# Fitting a nanobody to a bacterial S1 domain

A surface that mixes exposed nonpolar side chains with charges of both signs is a demanding partner. A binder must cover the nonpolar parts while giving each polar group it buries a substitute for water. The target here, a bacterial S1 motif domain-containing protein, poses this problem on a face where phenylalanines and a histidine lie among acidic and basic residues.

Target sequence: MQKALAIIQDICREVELDRIYLGKVKKIVEFGAFVEVLPNTEGLLHISQIAESRIRSVQDVLTEGDEVLVKVIEVDGSGKMRLSRKMALRDQPALADKEKLKNPQAANPPRA

Starting nanobody: QVQLQESGGGLVQAGGSLRLSCAASGSTDSIKINGWYRQAPGKQRELVAVIDDIDTWDADSVKGRFTISRDNAKNTVYLQMDSLRPEDTAVYYCNALLNYSYYTQYWGQGTQVTVSS

Predicted structure:
Amino acid sequence: MQKALAIIQDICREVELDRIYLGKVKKIVEFGAFVEVLPNTEGLLHISQIAESRIRSVQDVLTEGDEVLVKVIEVDGSGKMRLSRKMALRDQPALADKEKLKNPQAANPPRA
Amino acid sequence: QVQLQESGGGLVQAGGSLRLSCAASGSTDSIKINGWYRQAPGKQRELVAVIDDIDTWDADSVKGRFTISRDNAKNTVYLQMDSLRPEDTAVYYCNALLNYSYYTQYWGQGTQVTVSS
Repeated sequence: MQKALAIIQDICREVELDRIYLGKVKKIVEFGAFVEVLPNTEGLLHISQIAESRIRSVQDVLTEGDEVLVKVIEVDGSGKMRLSRKMALRDQPALADKEKLKNPQAANPPRA
Repeated sequence: QVQLQESGGGLVQAGGSLRLSCAASGSTDSIKINGWYRQAPGKQRELVAVIDDIDTWDADSVKGRFTISRDNAKNTVYLQMDSLRPEDTAVYYCNALLNYSYYTQYWGQGTQVTVSS
């Protein structure tokens, strides 16, 4: 099932709901980060979805150009998506080593 | 594609309450995220609260005192502001993001909130 779906996605270069990508942070805003998961295909990584622990601001944790694991949790009518880093890391914790973050300790703050 | 109009600001005593409204018109079915921001004189604009279909987030400075909500039938977003303090004095702006794209953000003109001690 997943093998055939992955082949179709490679050909069409479309995002798929529930799939995990290694995306690139393109823009940071106060409520989140816009992350490119495929060429010219971006979504919003909402501030509440960046880490398990609450963060005070996106700029404390993420930097433009960071590579982050994100899971697609919603696709809108234009093909843009809502993303979650915390769900990606829950589903595939072994992939955390693929991330390239300027401040990895801030992105994974210790639980209180 | 959308226009936003804030209302409900004014002068209020410390400890009091206000409810801000943000009415949206235009392509409102595309709105995914609404937010409230504020800018005090001489300071940078800061995010106060944000809401989408799944959850809300609010800044530490207002947590427990301000509540963001929205009424999709009226295309209106609210900020209930309780236990107001003089440091909450600012121009409050509403914001809408369409289609989870950076390029589709829209802003209102702002409404003044002044909290006297």

All structures and binding effects described here are computed, and none has been tested at the bench. Numbering runs sequentially along each chain and follows no antibody convention.

In the starting model, the binder's CDR3 sets Tyr100 against target residues including Leu44, Glu74 and Arg82, while its Leu97 and Gln105 cover target Phe31. CDR2 pairs Asp52 with target Arg82 and rests Trp57 against target Ile47 and Arg54. CDR1 and the framework add salt bridges. Each variant makes its swaps in the best design so far.

## 1. Asp52Asn

With Asp52Asn in CDR2, predicted affinity falls sharply. The aspartate forms a salt bridge with target Arg82, whereas the variant has no reliably modeled binding position. Asparagine is similar in size but neutral, which suggests that a side chain this short depends on its charge here. The starting design stays.

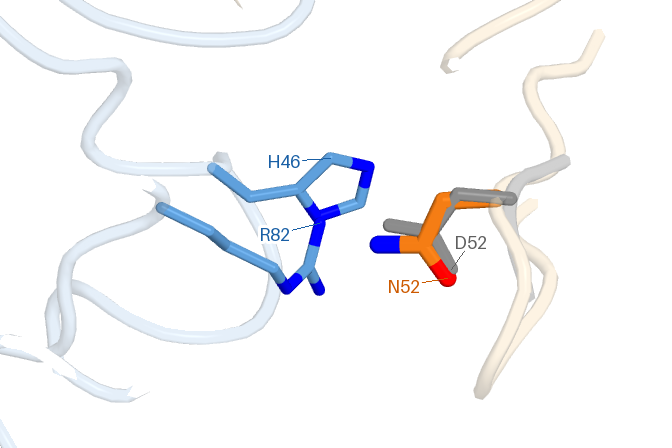
Asp52Asn, overlaid on the earlier design's pose, with the old side chain in gray, the new one in orange and target His46 and Arg82 in blue. These views use one predicted model apiece and draw its polar contacts as dashes; some don't hold up in repeat predictions, and the text doesn't count them.

## 2. Asp55Leu

Asp55Leu, also in CDR2, is computed to be strongly unfavorable. The aspartate hydrogen-bonds to target Ser48, on a helical stretch. Leucine has a similar branched outline but no polar tip, so it probably leaves that hydroxyl without a partner. The variant's placement is too uncertain to confirm this, and the swap is dropped.

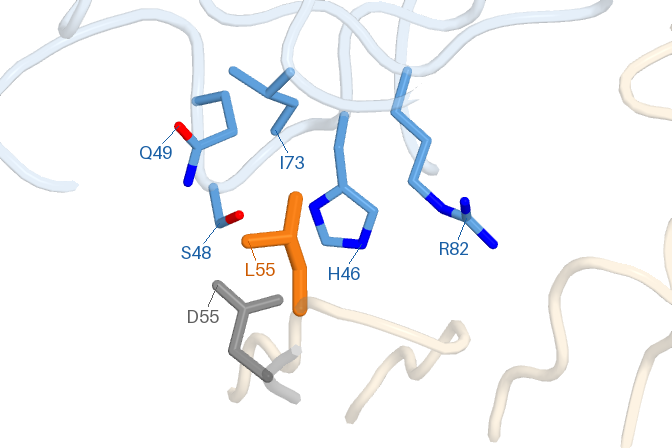
Asp55Leu near target Ser48, Gln49 and Arg82.

## 3. Ile54Glu

The CDR2 swap Ile54Glu underperforms badly in silico. Isoleucine lies against target Arg82, and although glutamate might seem a natural partner for arginine, no dependable complex emerges. One possibility is that nonpolar contact is lost while another acid crowds a loop already carrying Asp52, Asp53 and Asp55. Isoleucine is retained.

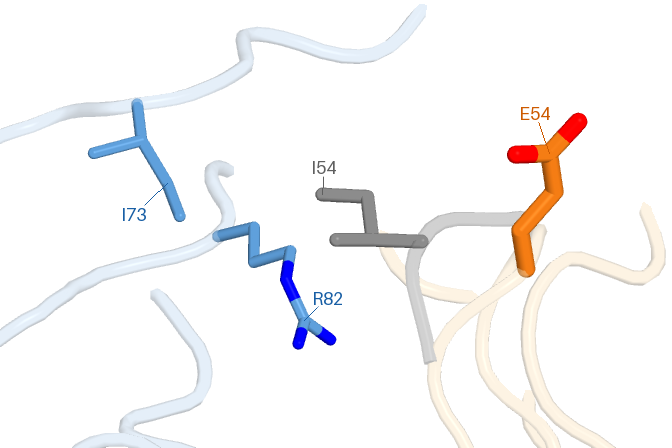
Ile54Glu, overlaid on the earlier design's pose, beside target Ile73 and Arg82.

## 4. Val50Thr

With Val50Thr in CDR2, predicted affinity rises sharply. Valine only grazes target Phe31 and His46, while threonine sits against both and hydrogen-bonds to the histidine. Binder Ile33 and Asp52 also come to rest on that histidine, and binder Asp55 gains a salt bridge to target Lys86.

Threonine keeps valine's shape while exchanging a methyl group for a hydroxyl. A histidine ring offers both a flat face and hydrogen-bonding nitrogens, so a small, partly polar neighbor plausibly suits it better than a pure hydrocarbon. This variant becomes the best design so far.

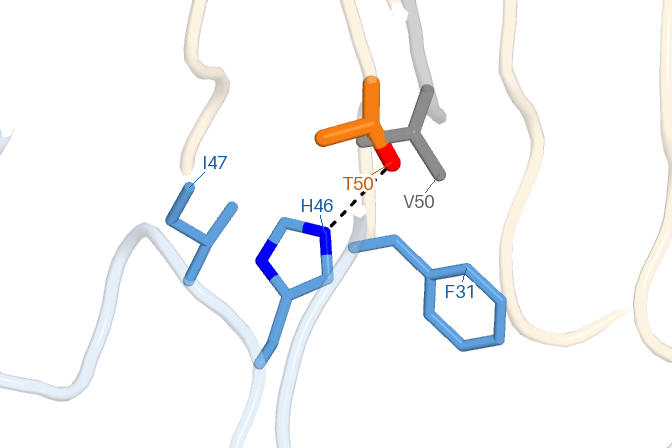
Val50Thr with target Phe31, His46 and Ile47.

## 5. Thr56Lys + Tyr102Trp

The predicted effect of Thr56Lys + Tyr102Trp is negative. In CDR2, either residue at position 56 merely brushes target Ser48, although neighboring binder Asp55 now leans on that serine. In CDR3, tryptophan keeps tyrosine's contacts with target Lys27 and Phe34 but loses Val29. The larger ring may fit less well, or the added positive charge may be unwelcome. The effects cannot be separated, and neither swap is kept.

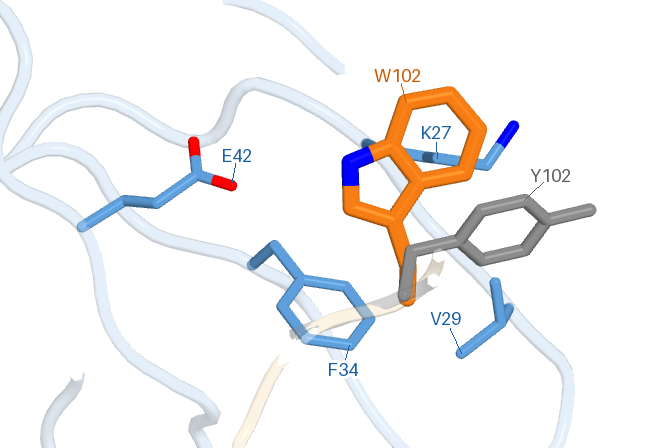
Tyr102Trp with target Lys27, Val29, Phe34 and Glu42.

## 6. Lys32Tyr

Lys32Tyr in CDR1 is predicted to destabilize the complex greatly. Lysine's salt bridge to target Glu74 gives way to ring contacts with target Leu44 and Arg82 and a hydrogen bond to the arginine. Binder Tyr103 also picks up target Phe34 and Glu42.

Elsewhere, binder Ile54 leaves target Arg82, and hydrogen bonds vanish between binder Leu47 and target Glu30 and between binder Asp55 and target Gln49. The new contacts apparently fail to repay these losses, so lysine stays.

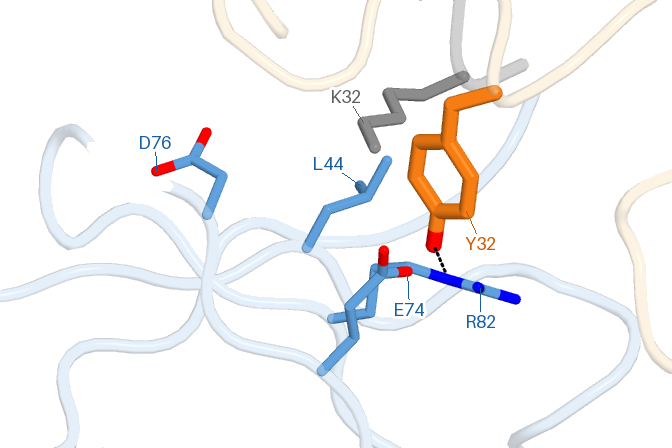
Lys32Tyr among target Leu44, Glu74, Asp76 and Arg82.

## 7. Thr50Ala + Gln105Glu

Thr50Ala + Gln105Glu is computed to be highly unfavorable, and the modeled arrangement is unreliable. Alanine in CDR2 lacks the hydroxyl that bonds to target His46. Glutamate in CDR3 puts a charge where neutral glutamine lies against target Phe31, a ring that offers it no compensating partner. Either change could be costly, and both are discarded.

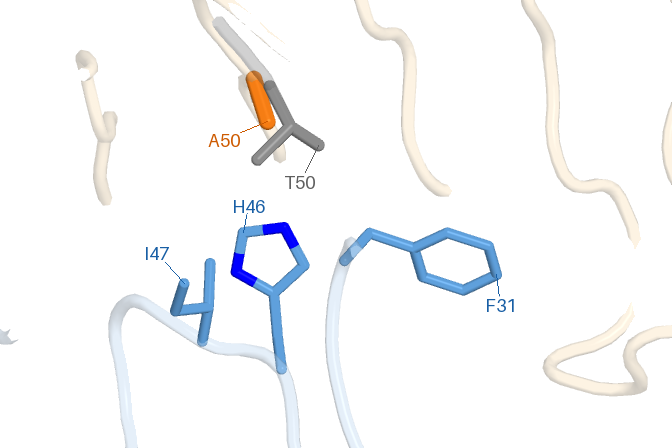
Thr50Ala with target Phe31, His46 and Ile47.

## 8. Thr56Ser + Trp57Arg

Predicted affinity falls steeply with Thr56Ser + Trp57Arg in CDR2. Tryptophan covers target Ile47 and Arg54 and hydrogen-bonds to the backbone of Ile55. Arginine instead bonds to the target backbone at Ser48, Ala51, Glu52 and Ser53, and comes near the like-charged Lys86. Binder Ser56 makes no lasting contact, and binder Asp52 slips off target His46.

Lost ring packing and charge repulsion seem the likelier causes, though the serine may contribute. The pair is not carried forward.

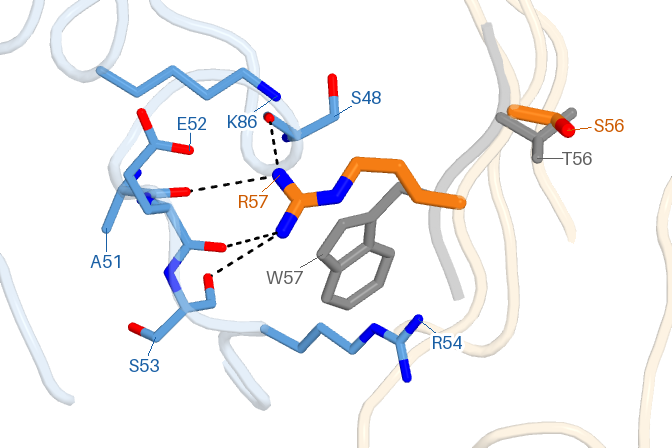
Thr56Ser + Trp57Arg, with the old binder overlaid on the new pose, near target Ser48, Ala51 to Arg54, and Lys86.

## 9. Trp57Glu + Leu97Arg

Trp57Glu + Leu97Arg has a strongly negative predicted effect. The CDR2 tryptophan on target Ile47 and Arg54 and the CDR3 leucine on target Phe31 both give way to charged side chains, and the binder can no longer be placed with confidence. Charges are expensive to remove from water and probably make poor covers for nonpolar patches. Neither swap can be blamed alone, and neither is kept.

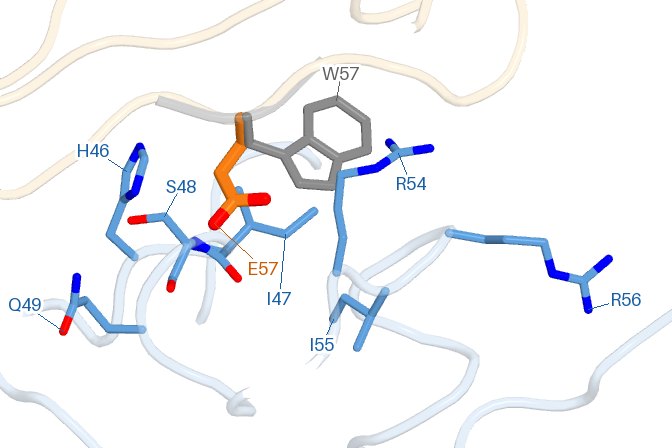
Trp57Glu, overlaid on the earlier design's pose, near target Ile47, Arg54 and Ile55.

## 10. Ile33Val + Asp53Ser

Ile33Val + Asp53Ser outperforms the best design so far in silico. In CDR1, the smaller valine only skims target Leu44 and His46, where isoleucine makes firm contact. In CDR2, serine gives up aspartate's salt bridge to target Arg82 but also removes a negative charge close to target Glu74.

The loop then changes partners. Binder Asp55 moves its salt bridge from target Lys86 to Arg82, binder Asp52 adds a backbone hydrogen bond to that arginine, and binder Ile54 lets go of it. Less repulsion and a better arrangement around the arginine could explain the gain, although neither swap is tested alone. Both are carried forward.

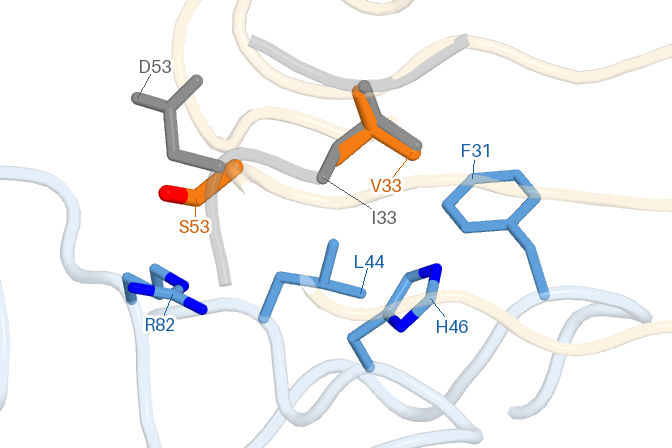
Ile33Val + Asp53Ser with target Phe31, Leu44, His46 and Arg82.

## 11. Asp55Pro

Asp55Pro is predicted to destabilize the complex severely. By now this CDR2 aspartate hydrogen-bonds to target Gln49 and pairs with target Arg82. Proline makes only glancing contact with target Ser48, Gln49 and Lys86, and binder Asp52 loses its backbone hydrogen bond to the arginine. Besides removing the carboxylate, proline may bend the loop unhelpfully. Aspartate stays.

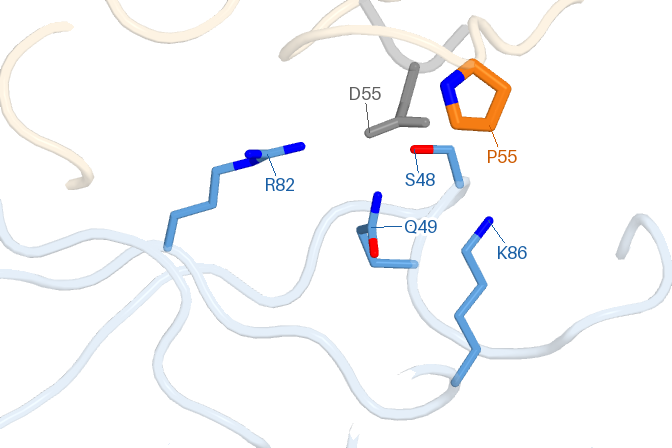
Asp55Pro with target Ser48, Gln49, Arg82 and Lys86.

## 12. Asp55Ser + Tyr100Lys

Asp55Ser + Tyr100Lys underperforms by a wide margin in silico and yields no trustworthy binding geometry. Serine in CDR2 cannot form the salt bridge to target Arg82. In CDR3, tyrosine spans target Leu44, Glu74, Asp76 and Lys80 through Arg82, hydrogen-bonding to Glu74 and, through backbone, to Asp76. Lysine could in principle pair with those acids, but it lacks the ring's broad surface. Both losses may matter, and the variant is set aside.

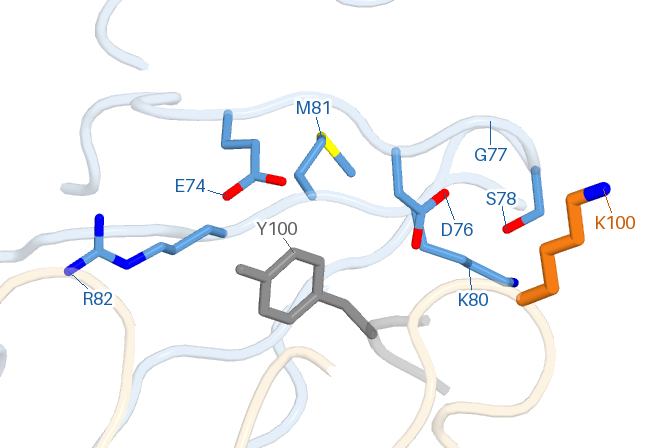
Tyr100Lys, overlaid on the earlier design's pose, near target Glu74, Asp76, Lys80, Met81 and Arg82.

## 13. Asp55Ile + Thr56Ile

Asp55Ile + Thr56Ile in CDR2 is computed to be very unfavorable. The model is too uncertain to show new contacts, but isoleucine cannot reproduce aspartate's polar bonds to target Gln49 and Arg82. Binder Thr56 hardly reaches target Ser48, so position 55 is the stronger suspect, in line with the leucine and proline results there. Neither swap is adopted.

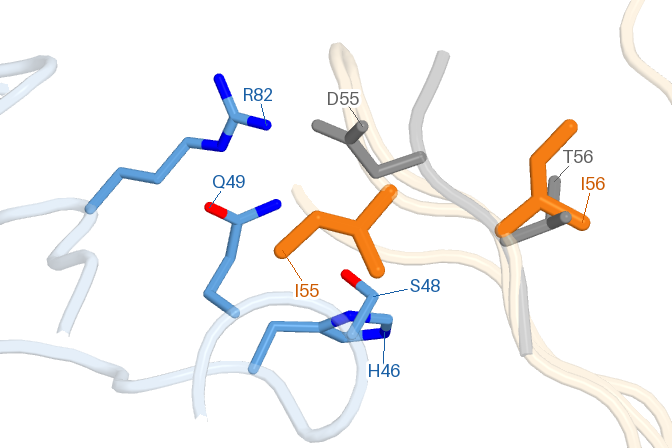
Asp55Ile + Thr56Ile, overlaid on the earlier design's pose, beside target His46, Ser48, Gln49 and Arg82.

## 14. Thr50Val + Ser101Asn

With Thr50Val + Ser101Asn, predicted affinity drops a long way. Valine in CDR2 still meets target Phe31 but gives up His46, while position 101 in CDR3 stays at the fringe near target Phe34. Binder Asp52 also leaves the histidine, and the backbone hydrogen bonds linking binder Asp52 to target Arg82 and binder Tyr100 to target Asp76 disappear.

New contacts from binder Ile54 and Asp55 do not appear to compensate. The missing hydroxyl is a likely cause, given variant 4, and the pair is dropped.

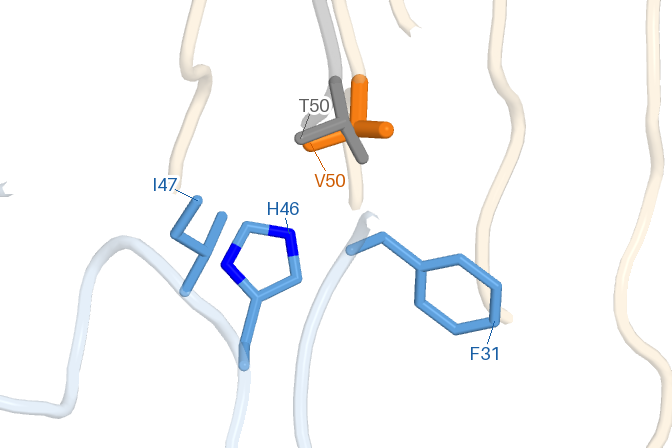
Thr50Val with target Phe31, His46 and Ile47.

## 15. Asp52Pro

The predicted effect of Asp52Pro is large and negative. Proline still rests on target His46 but loses aspartate's whole hold on target Arg82: the packing, the salt bridge and the backbone hydrogen bond. Binder Asp55 loses its bridge to that arginine too, suggesting that the disturbance spreads along CDR2. A new contact between framework Tyr37 and target Glu30 seems a poor trade, and aspartate remains.

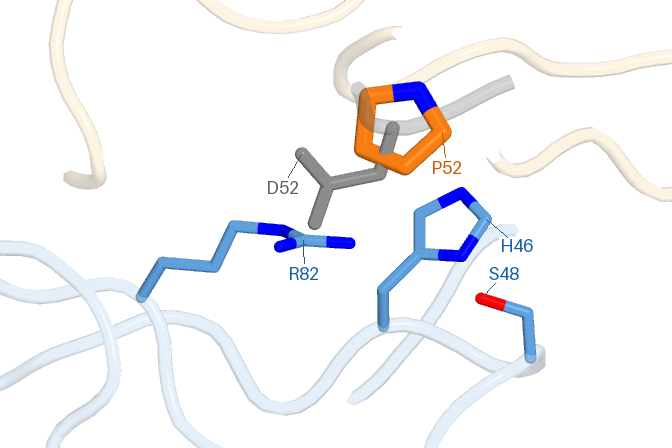
Asp52Pro with target His46, Ser48 and Arg82.

## 16. Asp52Gln + Tyr102Ser

Asp52Gln + Tyr102Ser leaves predicted affinity essentially unchanged. Glutamine in CDR2 stays against target His46 and Arg82, without aspartate's polar bonds. Serine in CDR3 keeps only a light touch on target Phe34, abandoning Lys27 and Val29. Binder Val33, Tyr37 and Ser101 gain contacts with target Phe31, Glu30 and Glu42 respectively, while binder Lys32 loses its salt bridge and binder Leu47 and Tyr100 lose backbone hydrogen bonds.

The contacts do not readily explain why so much loss is tolerated. In this combination at least, neither the charge at 52 nor the ring at 102 is indispensable. The best design so far stands.

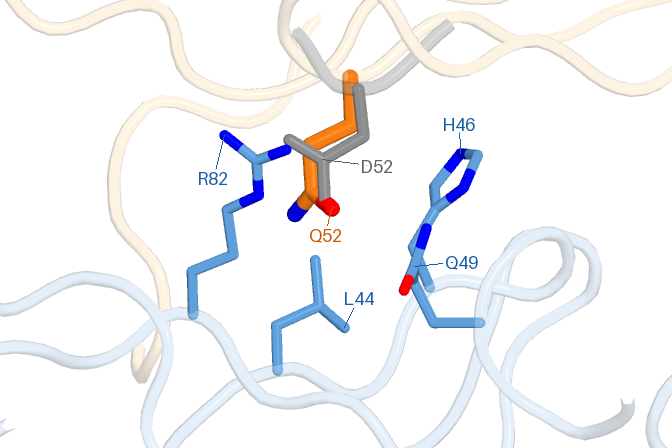
Asp52Gln with target Leu44, His46, Gln49 and Arg82.

## 17. Thr50Val

Thr50Val on its own is predicted to destabilize the complex heavily. Valine again keeps target Phe31 and loses His46. Binder Asp52 again loses both the histidine and its backbone hydrogen bond to target Arg82, and added packing by binder Lys32, Tyr37 and Ile54 does not offset the damage. The Ser101Asn swap of variant 14 is therefore not needed for a large loss, which strengthens the case for the hydroxyl. Threonine is kept.

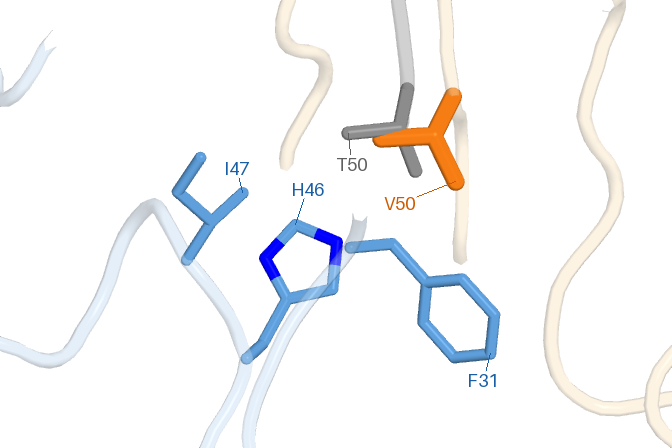
The single swap Thr50Val beside target Phe31, His46 and Ile47.

## 18. Leu97Pro + Tyr100Arg

The CDR3 pair Leu97Pro + Tyr100Arg is computed to be unfavorable. Proline maintains contact with target Phe31, but arginine only brushes target Ser78 and Lys80 in place of tyrosine's extensive fit. The binder shifts, with its Asp52 and Asp55 turning from target Arg82 toward Ser48 and Lys86 respectively. Losing the ring may unseat the loop, though proline could also reshape it. Neither swap is kept.

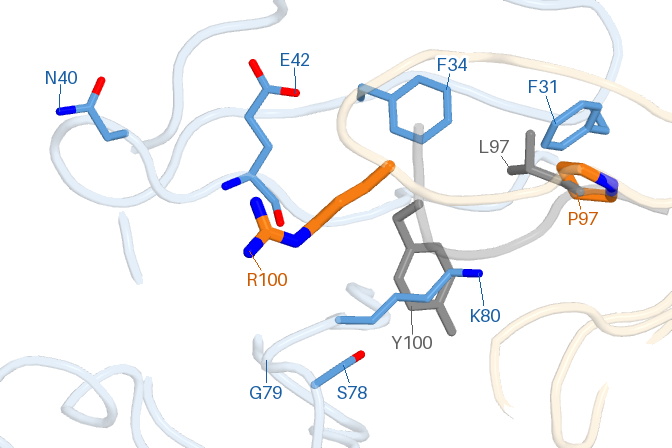
Leu97Pro + Tyr100Arg, with the old binder overlaid on the new pose, near target Phe31, Phe34, Ser78 and Lys80.

## What the target wants from a binder

The best design overall carries Ile33Val + Val50Thr + Asp53Ser. It far outperforms the start in silico, and its interface is modeled with confidence.

Final sequence: QVQLQESGGGLVQAGGSLRLSCAASGSTDSIKVNGWYRQAPGKQRELVATIDSIDTWDADSVKGRFTISRDNAKNTVYLQMDSLRPEDTAVYYCNALLNYSYYTQYWGQGTQVTVSS

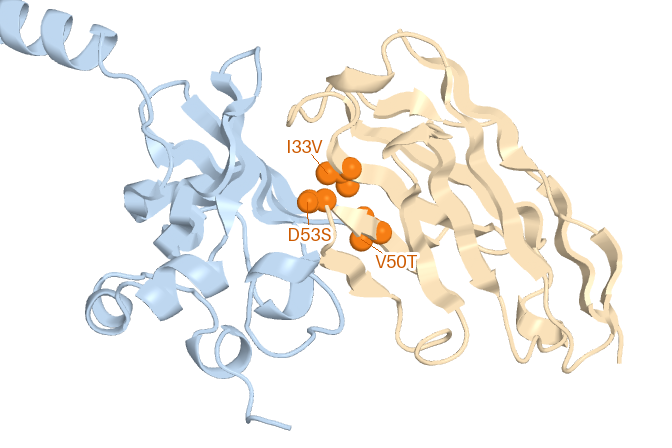
The final complex, with the target in pale blue, the binder in pale orange and the side chains changed by Ile33Val + Val50Thr + Asp53Ser as orange spheres.

The predictions most clearly favor threonine at binder position 50, where a small side chain can touch target Phe31 and hydrogen-bond to His46. Around target Arg82, they favor aspartate at binder 55 and a residue at 52 that stays against the arginine, with aspartate the best supported and glutamine tolerated in one combination. Neutral serine at binder 53, tested together with valine at 33, is preferred to an acid near target Glu74.

The models also favor lysine at binder 32 opposite that glutamate. Paired swaps give less direct support for keeping the broad rings of binder Trp57 and Tyr100, and for uncharged side chains at binder 97 and 105 over target Phe31.

The predictions argue against proline at binder 52 or 55, purely nonpolar side chains at 50 or 55, an extra acid at 54, and charged replacements for the rings at 57 and 100.